Side-chain changes in a nanobody designed against toluene-4-monooxygenase system protein C

The target, toluene-4-monooxygenase system protein C from Alphaproteobacteria: MTVSAETWLPLGPLEDMEEGERREVTLPTGKIILLIRAEEKIHAVCADCPHQDTPLAEGSVEGTILTCPLHFWQWDIRTGEEVGLAELPLEIFELRHDNGEWFVRA

The starting nanobody (VHH): EVQLVESGGGVVQPGRSLRLSCAASGFSISDGYMHWVRQAPGKGLEWIGNINEGGTTKYNPSLKSLVTISRDDSTNTLYLQMNSLRAEDTAIYYCARTSPGESSTRIEYYWGKGTLVTVSS

Computed backbone of the complex, before any changes:
């Protein structure tokens, strides 16, 4: 399968995610994304910390701020922008929701 | 290991019907969501629809009157019935699996290799 940058991949329903819940998804390309429910919205980010590849599923989320557990790099998960100590942005992915079905562009 | 293998593609004349199959192994197709997706030449992926654990189907509204998704749990096979085929239905057709997500820290996501359908006179 050839996947383009504008390809929408189905994820199924996500409404059962609770605040603070995280789920990893390995896409057909091998890329791993992390889905996070925060402040009543679902966000999609790269699953590995850009610093030293620490799994961000093991991190903490307060509001929309994700903290890597190893060296405490932080990002706003809405935008991927660095907060505090982080020196690299976090890759984020666009989500679409249609009638209870969710899709990711990656 | 999980595998999804699509079949039933080929060359078909406009106006005809075609049934595609997706043979699943390594998991039960009733344990998660099964999807059909297609990619026409030069286009992005277009979601066709899915069937959930309980057998409830949902469809892309633009395709709803043209397609039917079903499954046979005893043969672990997903089907896509397509009717009144048109040239724009020419595409590679893929099946995919996503797990139900409740309480899970992981969504299982598997994608088949696709089967080509060419609608041509």
């Amino acid at each position: 399968m050839t996947v383009s940058a504008e390809t929408w991949l189905p994820l199924g329903p996500l409404e059962d995610m609770e605040e603070g819940e995280r789920r990893e998804v390995t896409l057909p390309t091998g890329k791993i994304i992390l889905l996070i429910r925060a402040e009543e919205k679902i966000h999609a980010v790269c699953a590995d910390c850009p610093h030293q590849d620490t799994p961000l599923a093991e991190g903490s989320v307060e509001g929309t701020i994700l903290t890597c557990p190893l060296h405490f790099w932080q990002w706003d998960i809405r935008t991927g922008e660095e907060v505090g100590l982080a020196e690299l942005p976090l890759e984020i992915f666009e989500l679409r929701h249609d009638n209870g079905e969710w899709f990711v562009r990656a | 290991e999980v595998q999804l293998v699509e079949s039933g593609g080929g060359v078909v004349q406009p106006g005809r019907s075609l049934r595609l199959s997706c043979a699943a192994s390594g998991f039960s197709i009733s344990d998660g969501y099964m999807h059909w997706v297609r990619q026409a030449p030069g286009k992005g992926l277009e979601w066709i629809g899915n069937i959930n654990e309980g057998g409830t189907t949902k469809y892309n509204p633009s395709l709803k009157s043209l397609v039917t998704i079903s499954r046979d749990d005893s043969t672990n096979t997903l089907y896509l019935q397509m009717n009144s085929l048109r040239a724009e239905d020419t595409a590679i057709y893929y099946c995919a699996r996503t797990s139900p997500g409740e309480s899970s820290t992981r969504i299982e996501y598997y994608w088949g290799k696709g089967t080509l359908v060419t609608v041509s006179s």

The site includes a largely nonpolar stretch from target Leu9 to Pro13, a strand from Glu21 to Thr26 with Asp16 nearby, and a patch around acidic Glu101. The binder's CDR1 meets the first, CDR3 runs along the second, and CDR2 faces the third, while framework residues cover target Met1 and Pro10. Numbering is sequential along each chain and follows no antibody scheme. All structures and changes in binding are computed, and none has been checked by experiment. Each mutant is made from, and compared with, the working design, meaning the best sequence so far.

1. p.Ser104Arg, in CDR3, gives a predicted gain. Serine only grazes target Glu21, Arg22 and Arg23, whereas arginine forms salt bridges with Asp16 and Glu21 and a hydrogen bond to the Asp16 backbone. Reaching these acids probably outweighs the repulsion from nearby target Arg23. This mutant becomes the working design.

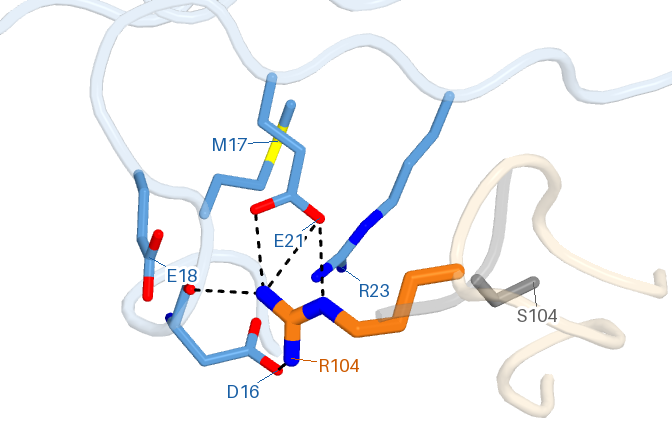
Binder p.Ser104Arg, with the old side chain in gray, the new one in orange, and target residues including Asp16, Glu21 and Arg23 in blue. Only one of the repeated predictions is pictured each time, with dashes for its possible hydrogen bonds; the discussion ignores those that don't recur across predictions.

2. p.Tyr109Phe, also in CDR3, is computed to be strongly unfavorable. Tyrosine hydrogen-bonds to the backbone of target Pro10 and rests against Val25 and Pro28. Phenylalanine, lacking the hydroxyl, lies against Leu9, Pro10 and Pro28. A rigid aromatic ring here may need that polar anchor to sit well.

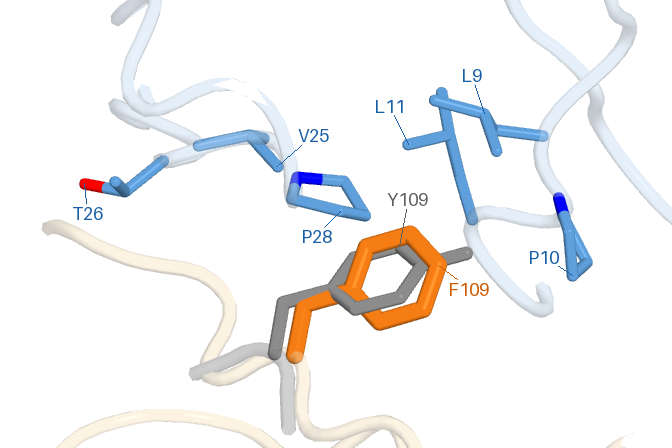
Binder p.Tyr109Phe with target Leu9, Pro10, Val25 and Pro28.

3. p.Arg104Gly + p.Tyr109Phe brings a large predicted loss. The complex cannot be modelled reliably, so its contacts are unknown. Glycine gives up the side chain that paired with target Asp16 and Glu21, but its cost cannot be separated from that of phenylalanine, already unfavorable alone.

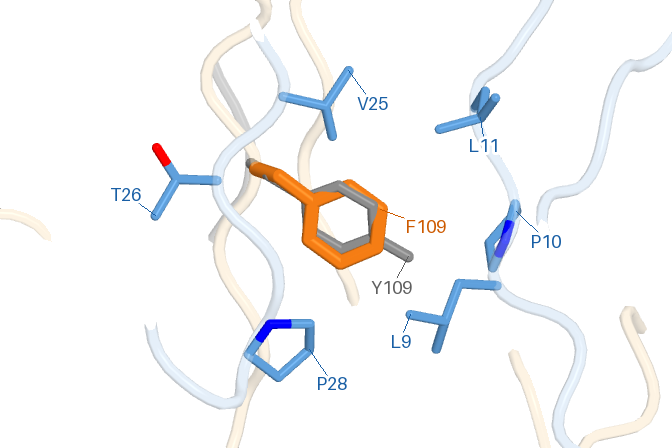
The binder's p.Tyr109Phe mutation beside target Pro10, Val25 and Pro28.

4. p.Gly101Ser + p.Tyr109Met is superior by the score. Neither residue at CDR3 position 101 keeps a lasting contact with the target. Methionine loses the hydrogen bond to target Pro10 and only brushes the surface around Val25 and Pro28. In the framework, binder Gln39 now meets target Thr2, and binder Tyr94 touches target Met1 and bonds to its backbone, while binder Val37 leaves target Pro10. A flexible methionine may let the nanobody settle differently, but neither mutation can be credited alone. Both are carried forward.

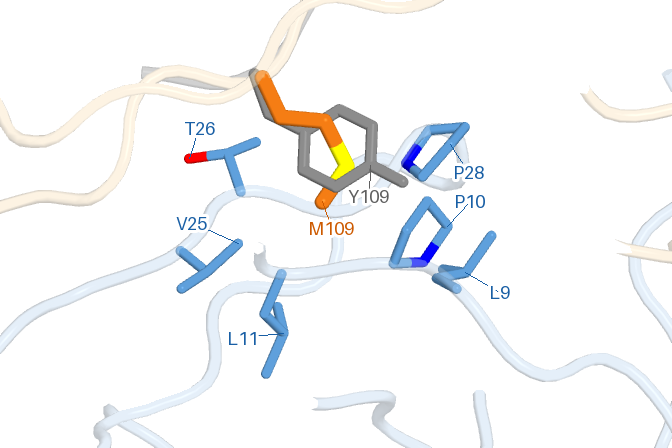
Binder p.Tyr109Met with target Pro10, Leu11, Val25 and Pro28.

5. p.Asn50Leu, in CDR2, is predicted to be highly deleterious. Asparagine hydrogen-bonds to target Glu101, while leucine merely lies against it, probably leaving the carboxylate short of a polar partner. The hydrogen bond from binder Tyr94 to target Met1 also disappears, as does the contact of binder Thr98 with target Leu11.

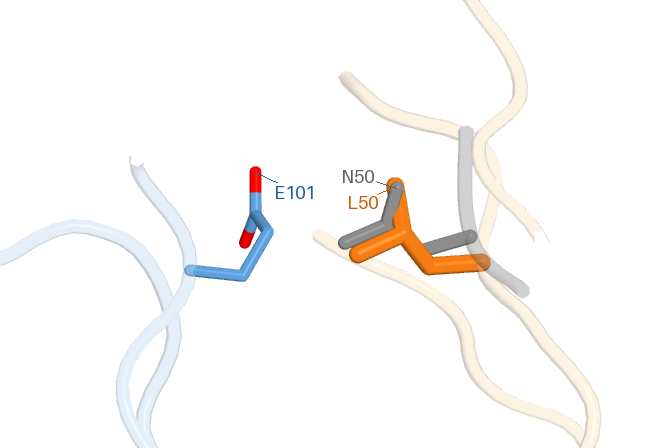
Binder p.Asn50Leu beside target Glu101.

6. p.Ile107Pro, in CDR3, produces a large predicted loss. Isoleucine sits against target Arg23 and Val25, and its backbone pairs with that of Glu24. The mutant has no dependable model, but proline lacks an amide hydrogen and restricts the backbone, which could disrupt this strand-like pairing.

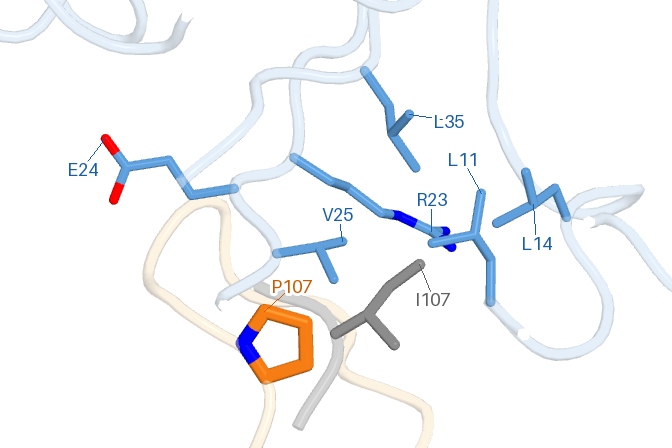
Binder p.Ile107Pro with target Arg23, Glu24 and Val25.

7. p.Asn50Trp + p.Lys58Glu, both in CDR2, is far inferior by the score. Tryptophan still hydrogen-bonds to target Glu101. Glutamate, however, loses lysine's salt bridge to Glu101 and its bond to the target Asn99 backbone. Binder Pro61 gains contact with Asn99, while binder His35 and Gln39 lose their packing against target Pro10 and Thr2, respectively. Charge reversal near an acid is a plausible cause, though tryptophan's bulk may contribute.

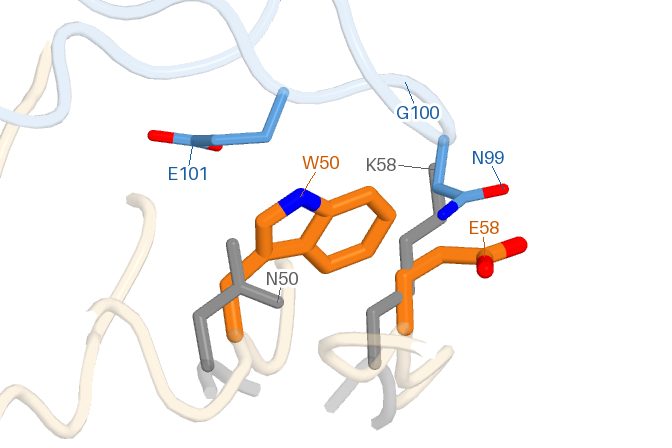
Binder p.Asn50Trp + p.Lys58Glu with target Asn99, Gly100 and Glu101.

8. p.Asn50Val + p.Thr105Trp is computed to be very unfavorable. Valine touches target Glu101 without hydrogen-bonding to it. In CDR3, tryptophan keeps threonine's backbone bond to target Glu24 and adds no contact. Binder Gln39 loses target Thr2, and binder Leu45 loses target Met1. The result echoes p.Asn50Leu, although either mutation could be responsible.

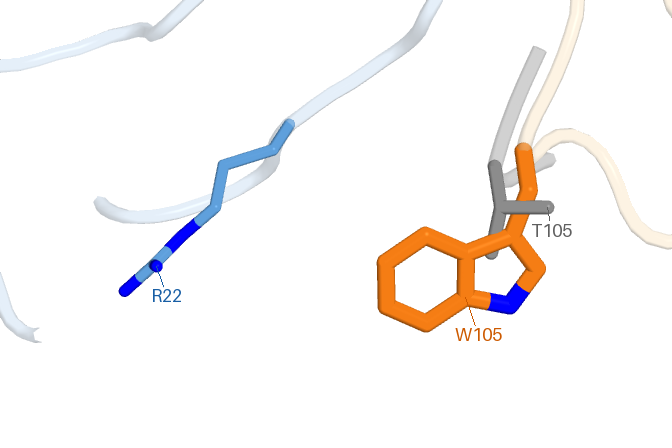
Binder p.Thr105Trp beside target Arg22.

9. p.Ile107Trp is predicted to be strongly deleterious. No trustworthy structure emerges to compare with isoleucine's fit against target Arg23 and Val25. Tryptophan is also hydrophobic, so size and shape probably matter here.

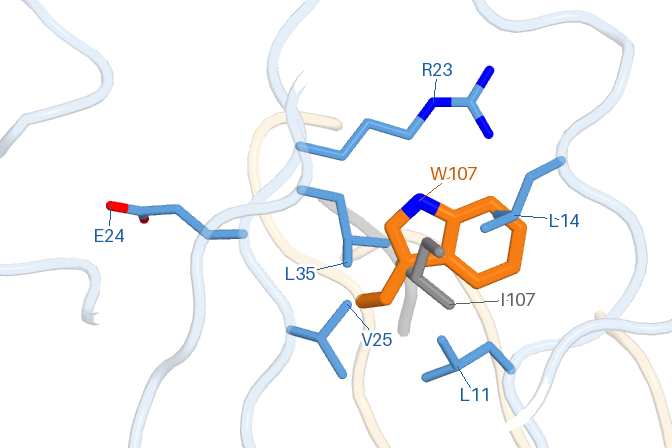
Binder p.Ile107Trp with target Leu11, Arg23, Val25 and Leu35.

10. With p.His35Tyr + p.Arg106Asn, the predicted loss is large. In the working design, CDR1 His35 lies against target Pro10, and CDR3 Arg106 only skims target Arg23 and Glu24, despite a salt bridge to Glu24 in the starting model. Tyrosine might crowd Pro10, but the mutant's placement is too uncertain to assign a cause.

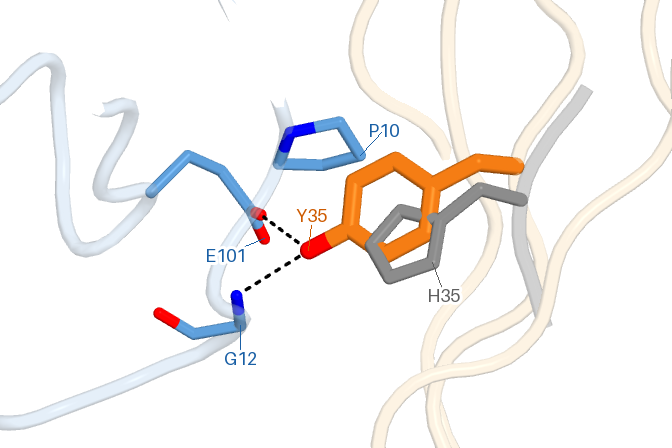
Binder p.His35Tyr with target Pro10, Gly12 and Glu101.

11. p.His35Gln + p.Thr98Leu is markedly inferior by the score. Glutamine still meets target Pro10, and leucine, at the base of CDR3, meets target Leu11 as threonine does. The contacts leave this result unexplained.

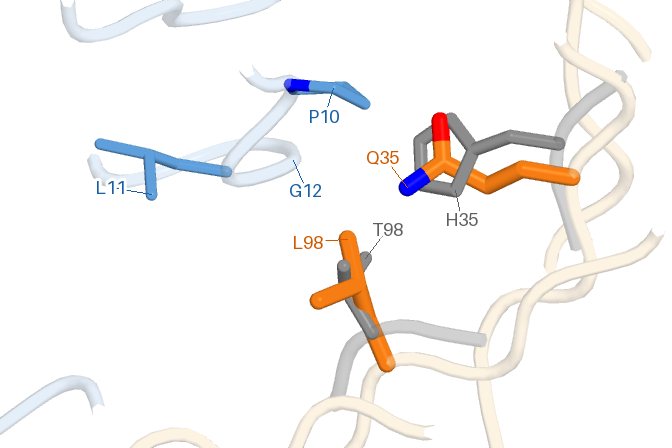
Binder p.His35Gln + p.Thr98Leu with target Pro10, Leu11 and Gly12.

12. p.Ile107Asp is computed to be highly unfavorable. The mutant cannot be placed with confidence. Aspartate would put a charge where isoleucine meets target Val25 and Arg23, and any attraction to that arginine seems unable to replace the nonpolar fit.

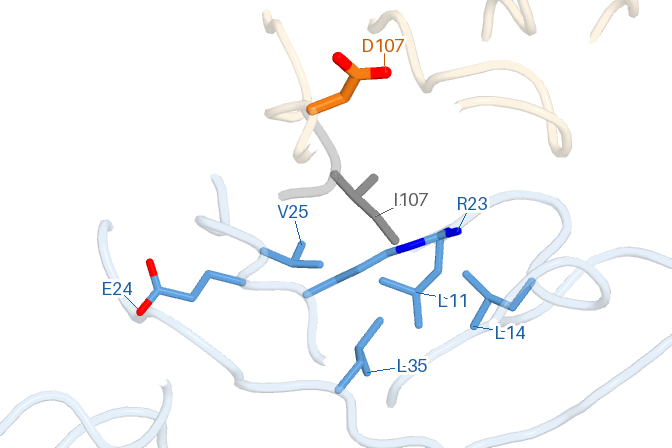
Binder p.Ile107Asp with target Leu11, Arg23, Glu24 and Val25.

13. p.Tyr33Phe, in CDR1, is predicted to be neutral. Either ring rests on target Pro13, suggesting that the hydroxyl contributes little. The same substitution is costly at binder position 109, where tyrosine makes a hydrogen bond to the target. The working design keeps Tyr33.

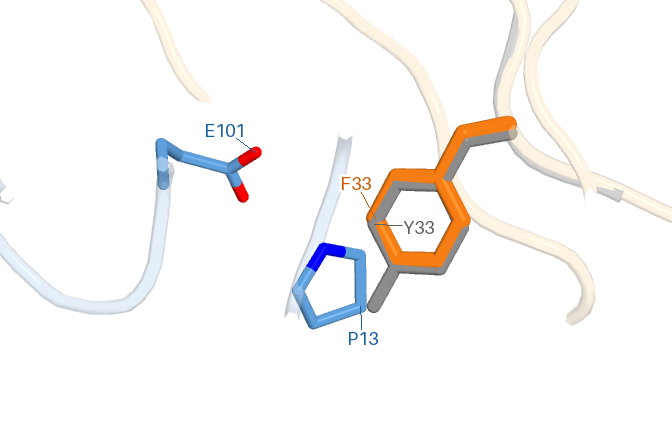
Binder p.Tyr33Phe with target Pro13 and Glu101.

14. p.Thr98Ser leads to a large predicted loss. With one methyl group fewer, serine only grazes target Leu11 and Gly12, where threonine fits against Leu11. Binder Val37 regains target Pro10, but binder Tyr94 loses its bond to target Met1 and binder Trp111 leaves target Pro28. The methyl may help seat the wider interface.

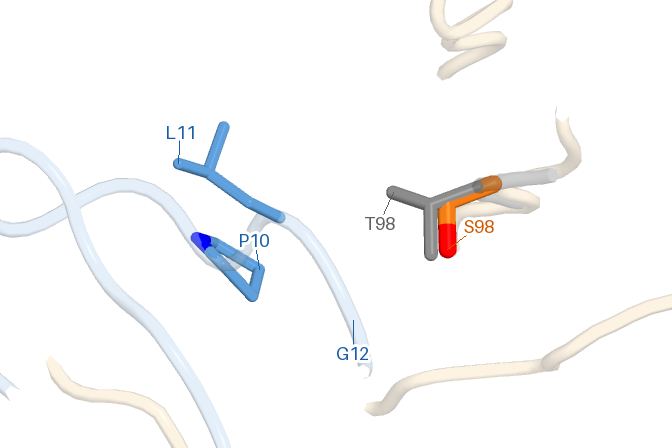
Binder p.Thr98Ser with target Pro10, Leu11 and Gly12.

15. p.Met109Asn is predicted to be severely deleterious. Asparagine replaces methionine's light contacts with a hydrogen bond to the target Thr26 backbone. Meanwhile binder Trp47 loses target Glu101, and binder Tyr94 its bond to target Met1. The new bond may not repay the cost of stripping water from an amide in mostly nonpolar surroundings.

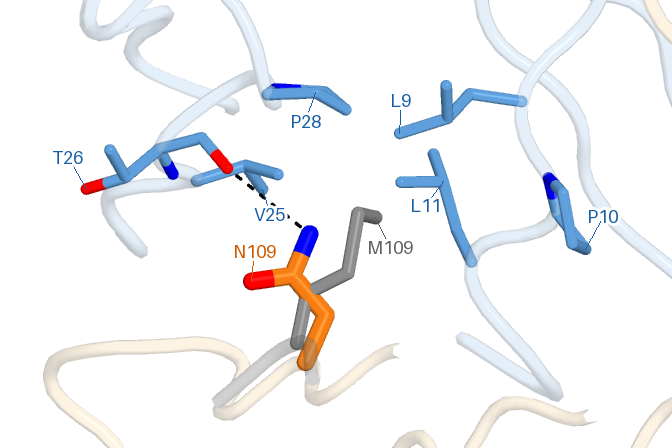
Binder p.Met109Asn with target Pro10, Val25, Thr26 and Pro28.

16. p.Thr98Ser + p.Arg106Lys is far inferior by the score. Serine again loosens the contact with target Leu11, while lysine, like arginine, hardly engages target Arg23 and Glu24. Given its effect alone, serine could account for the result, and lysine does not rescue it.

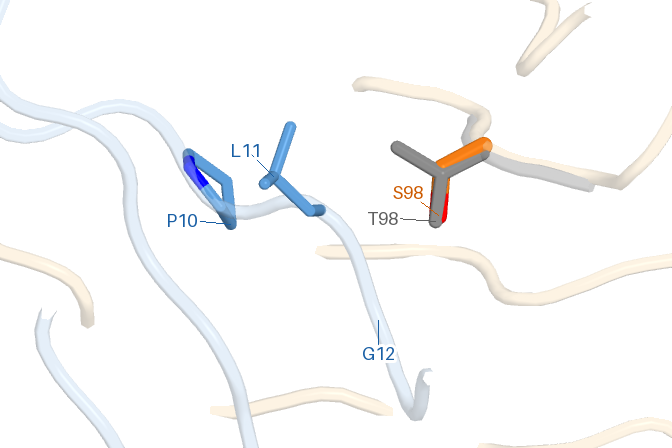
The binder's p.Thr98Ser mutation beside target Pro10, Leu11 and Gly12.

17. p.Pro100Leu, in CDR3, is computed to be favorable. Proline has no persistent partner on the target, whereas leucine lies against target Arg23. Although arginine is charged, its long side chain offers a surface that leucine can plausibly cover, and removing proline may also relax the loop. The mutation joins the working design.

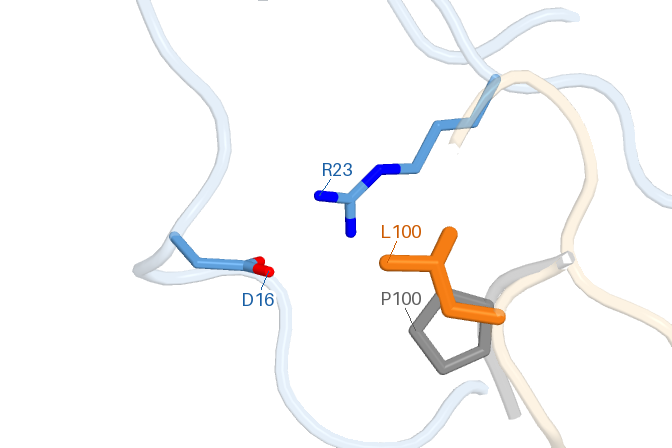
Binder p.Pro100Leu with target Asp16 and Arg23.

18. p.Asn50Asp + p.Arg106Ala gives a predicted loss. Aspartate exchanges the hydrogen bond to target Glu101 for a negative charge beside it. Alanine, like arginine, makes only glancing contact with target Arg23 and Glu24. Binder Tyr94 loses its bond to target Met1, and binder Met109 loses the packing it now has against target Val25. Repulsion is a likely contributor, though the mutations are not tested separately.

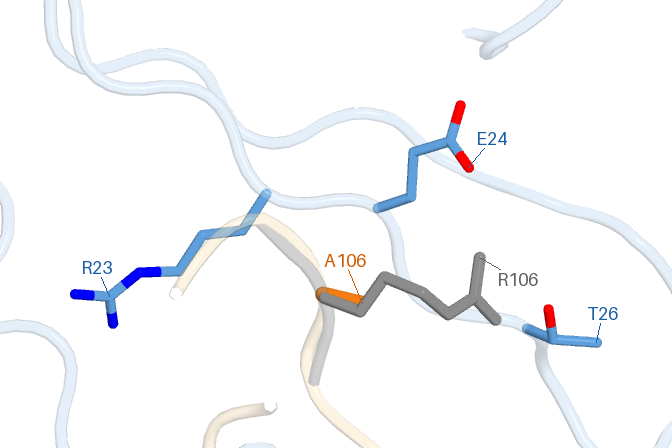
Binder p.Arg106Ala with target Arg23, Glu24 and Thr26.

19. p.Arg106Lys + p.Met109Leu is computed to be strongly unfavorable. Lysine stays at the fringe of target Glu24, and leucine meets target Val25 just as methionine does. Both mutations look conservative, and the contacts do not explain the loss.

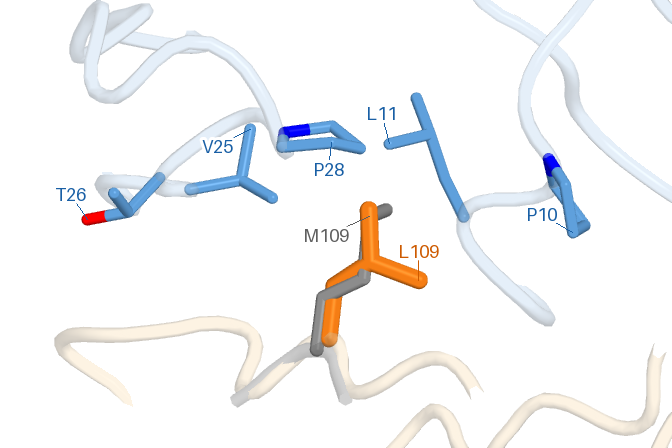
Binder p.Met109Leu with target Pro10, Leu11, Val25 and Pro28.

The best design overall carries p.Pro100Leu + p.Gly101Ser + p.Ser104Arg + p.Tyr109Met. It is far superior to the start by the score, and its interface is predicted with confidence.

Its sequence: EVQLVESGGGVVQPGRSLRLSCAASGFSISDGYMHWVRQAPGKGLEWIGNINEGGTTKYNPSLKSLVTISRDDSTNTLYLQMNSLRAEDTAIYYCARTSLSESRTRIEMYWGKGTLVTVSS

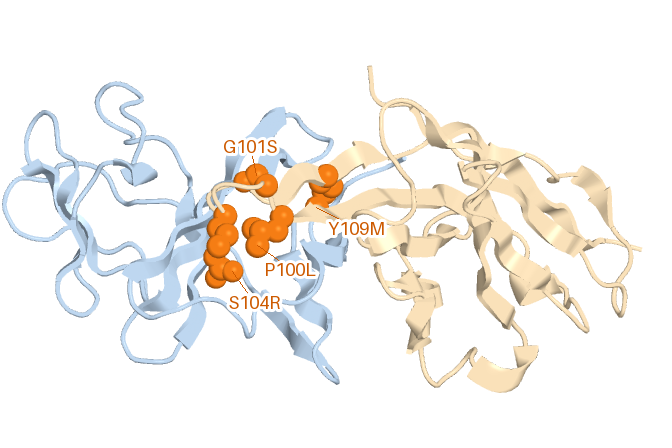
The whole final complex, with the target in pale blue, the binder in pale orange and the side chains that differ from the start as orange spheres.

Against this target, the predictions favor a CDR3 whose backbone pairs with target Glu24 through binder positions 105 and 107. Around that pairing they favor well-fitted nonpolar side chains: binder Ile107 against target Arg23 and Val25, Leu100 against target Arg23, and Met109 against target Val25, the last introduced only alongside binder Ser101. Binder Thr98 suits target Leu11. The acidic patches call for complementary partners, with binder Arg104 reaching target Asp16 and Glu21, and binder Asn50 and Lys58 offering target Glu101 a neutral hydrogen-bond donor and a positive charge. Binder His35, Trp47 and Trp111 surround target Pro10, framework Gln39, Leu45 and Tyr94 meet the target's N terminus, and either tyrosine or phenylalanine at binder position 33 serves for target Pro13.

The predictions disfavor proline, tryptophan or aspartate at binder position 107, serine at 98, phenylalanine or asparagine at 109, and leucine at 50. On the weaker evidence of paired mutations, they also argue against placing acids near target Glu101 or replacing binder His35.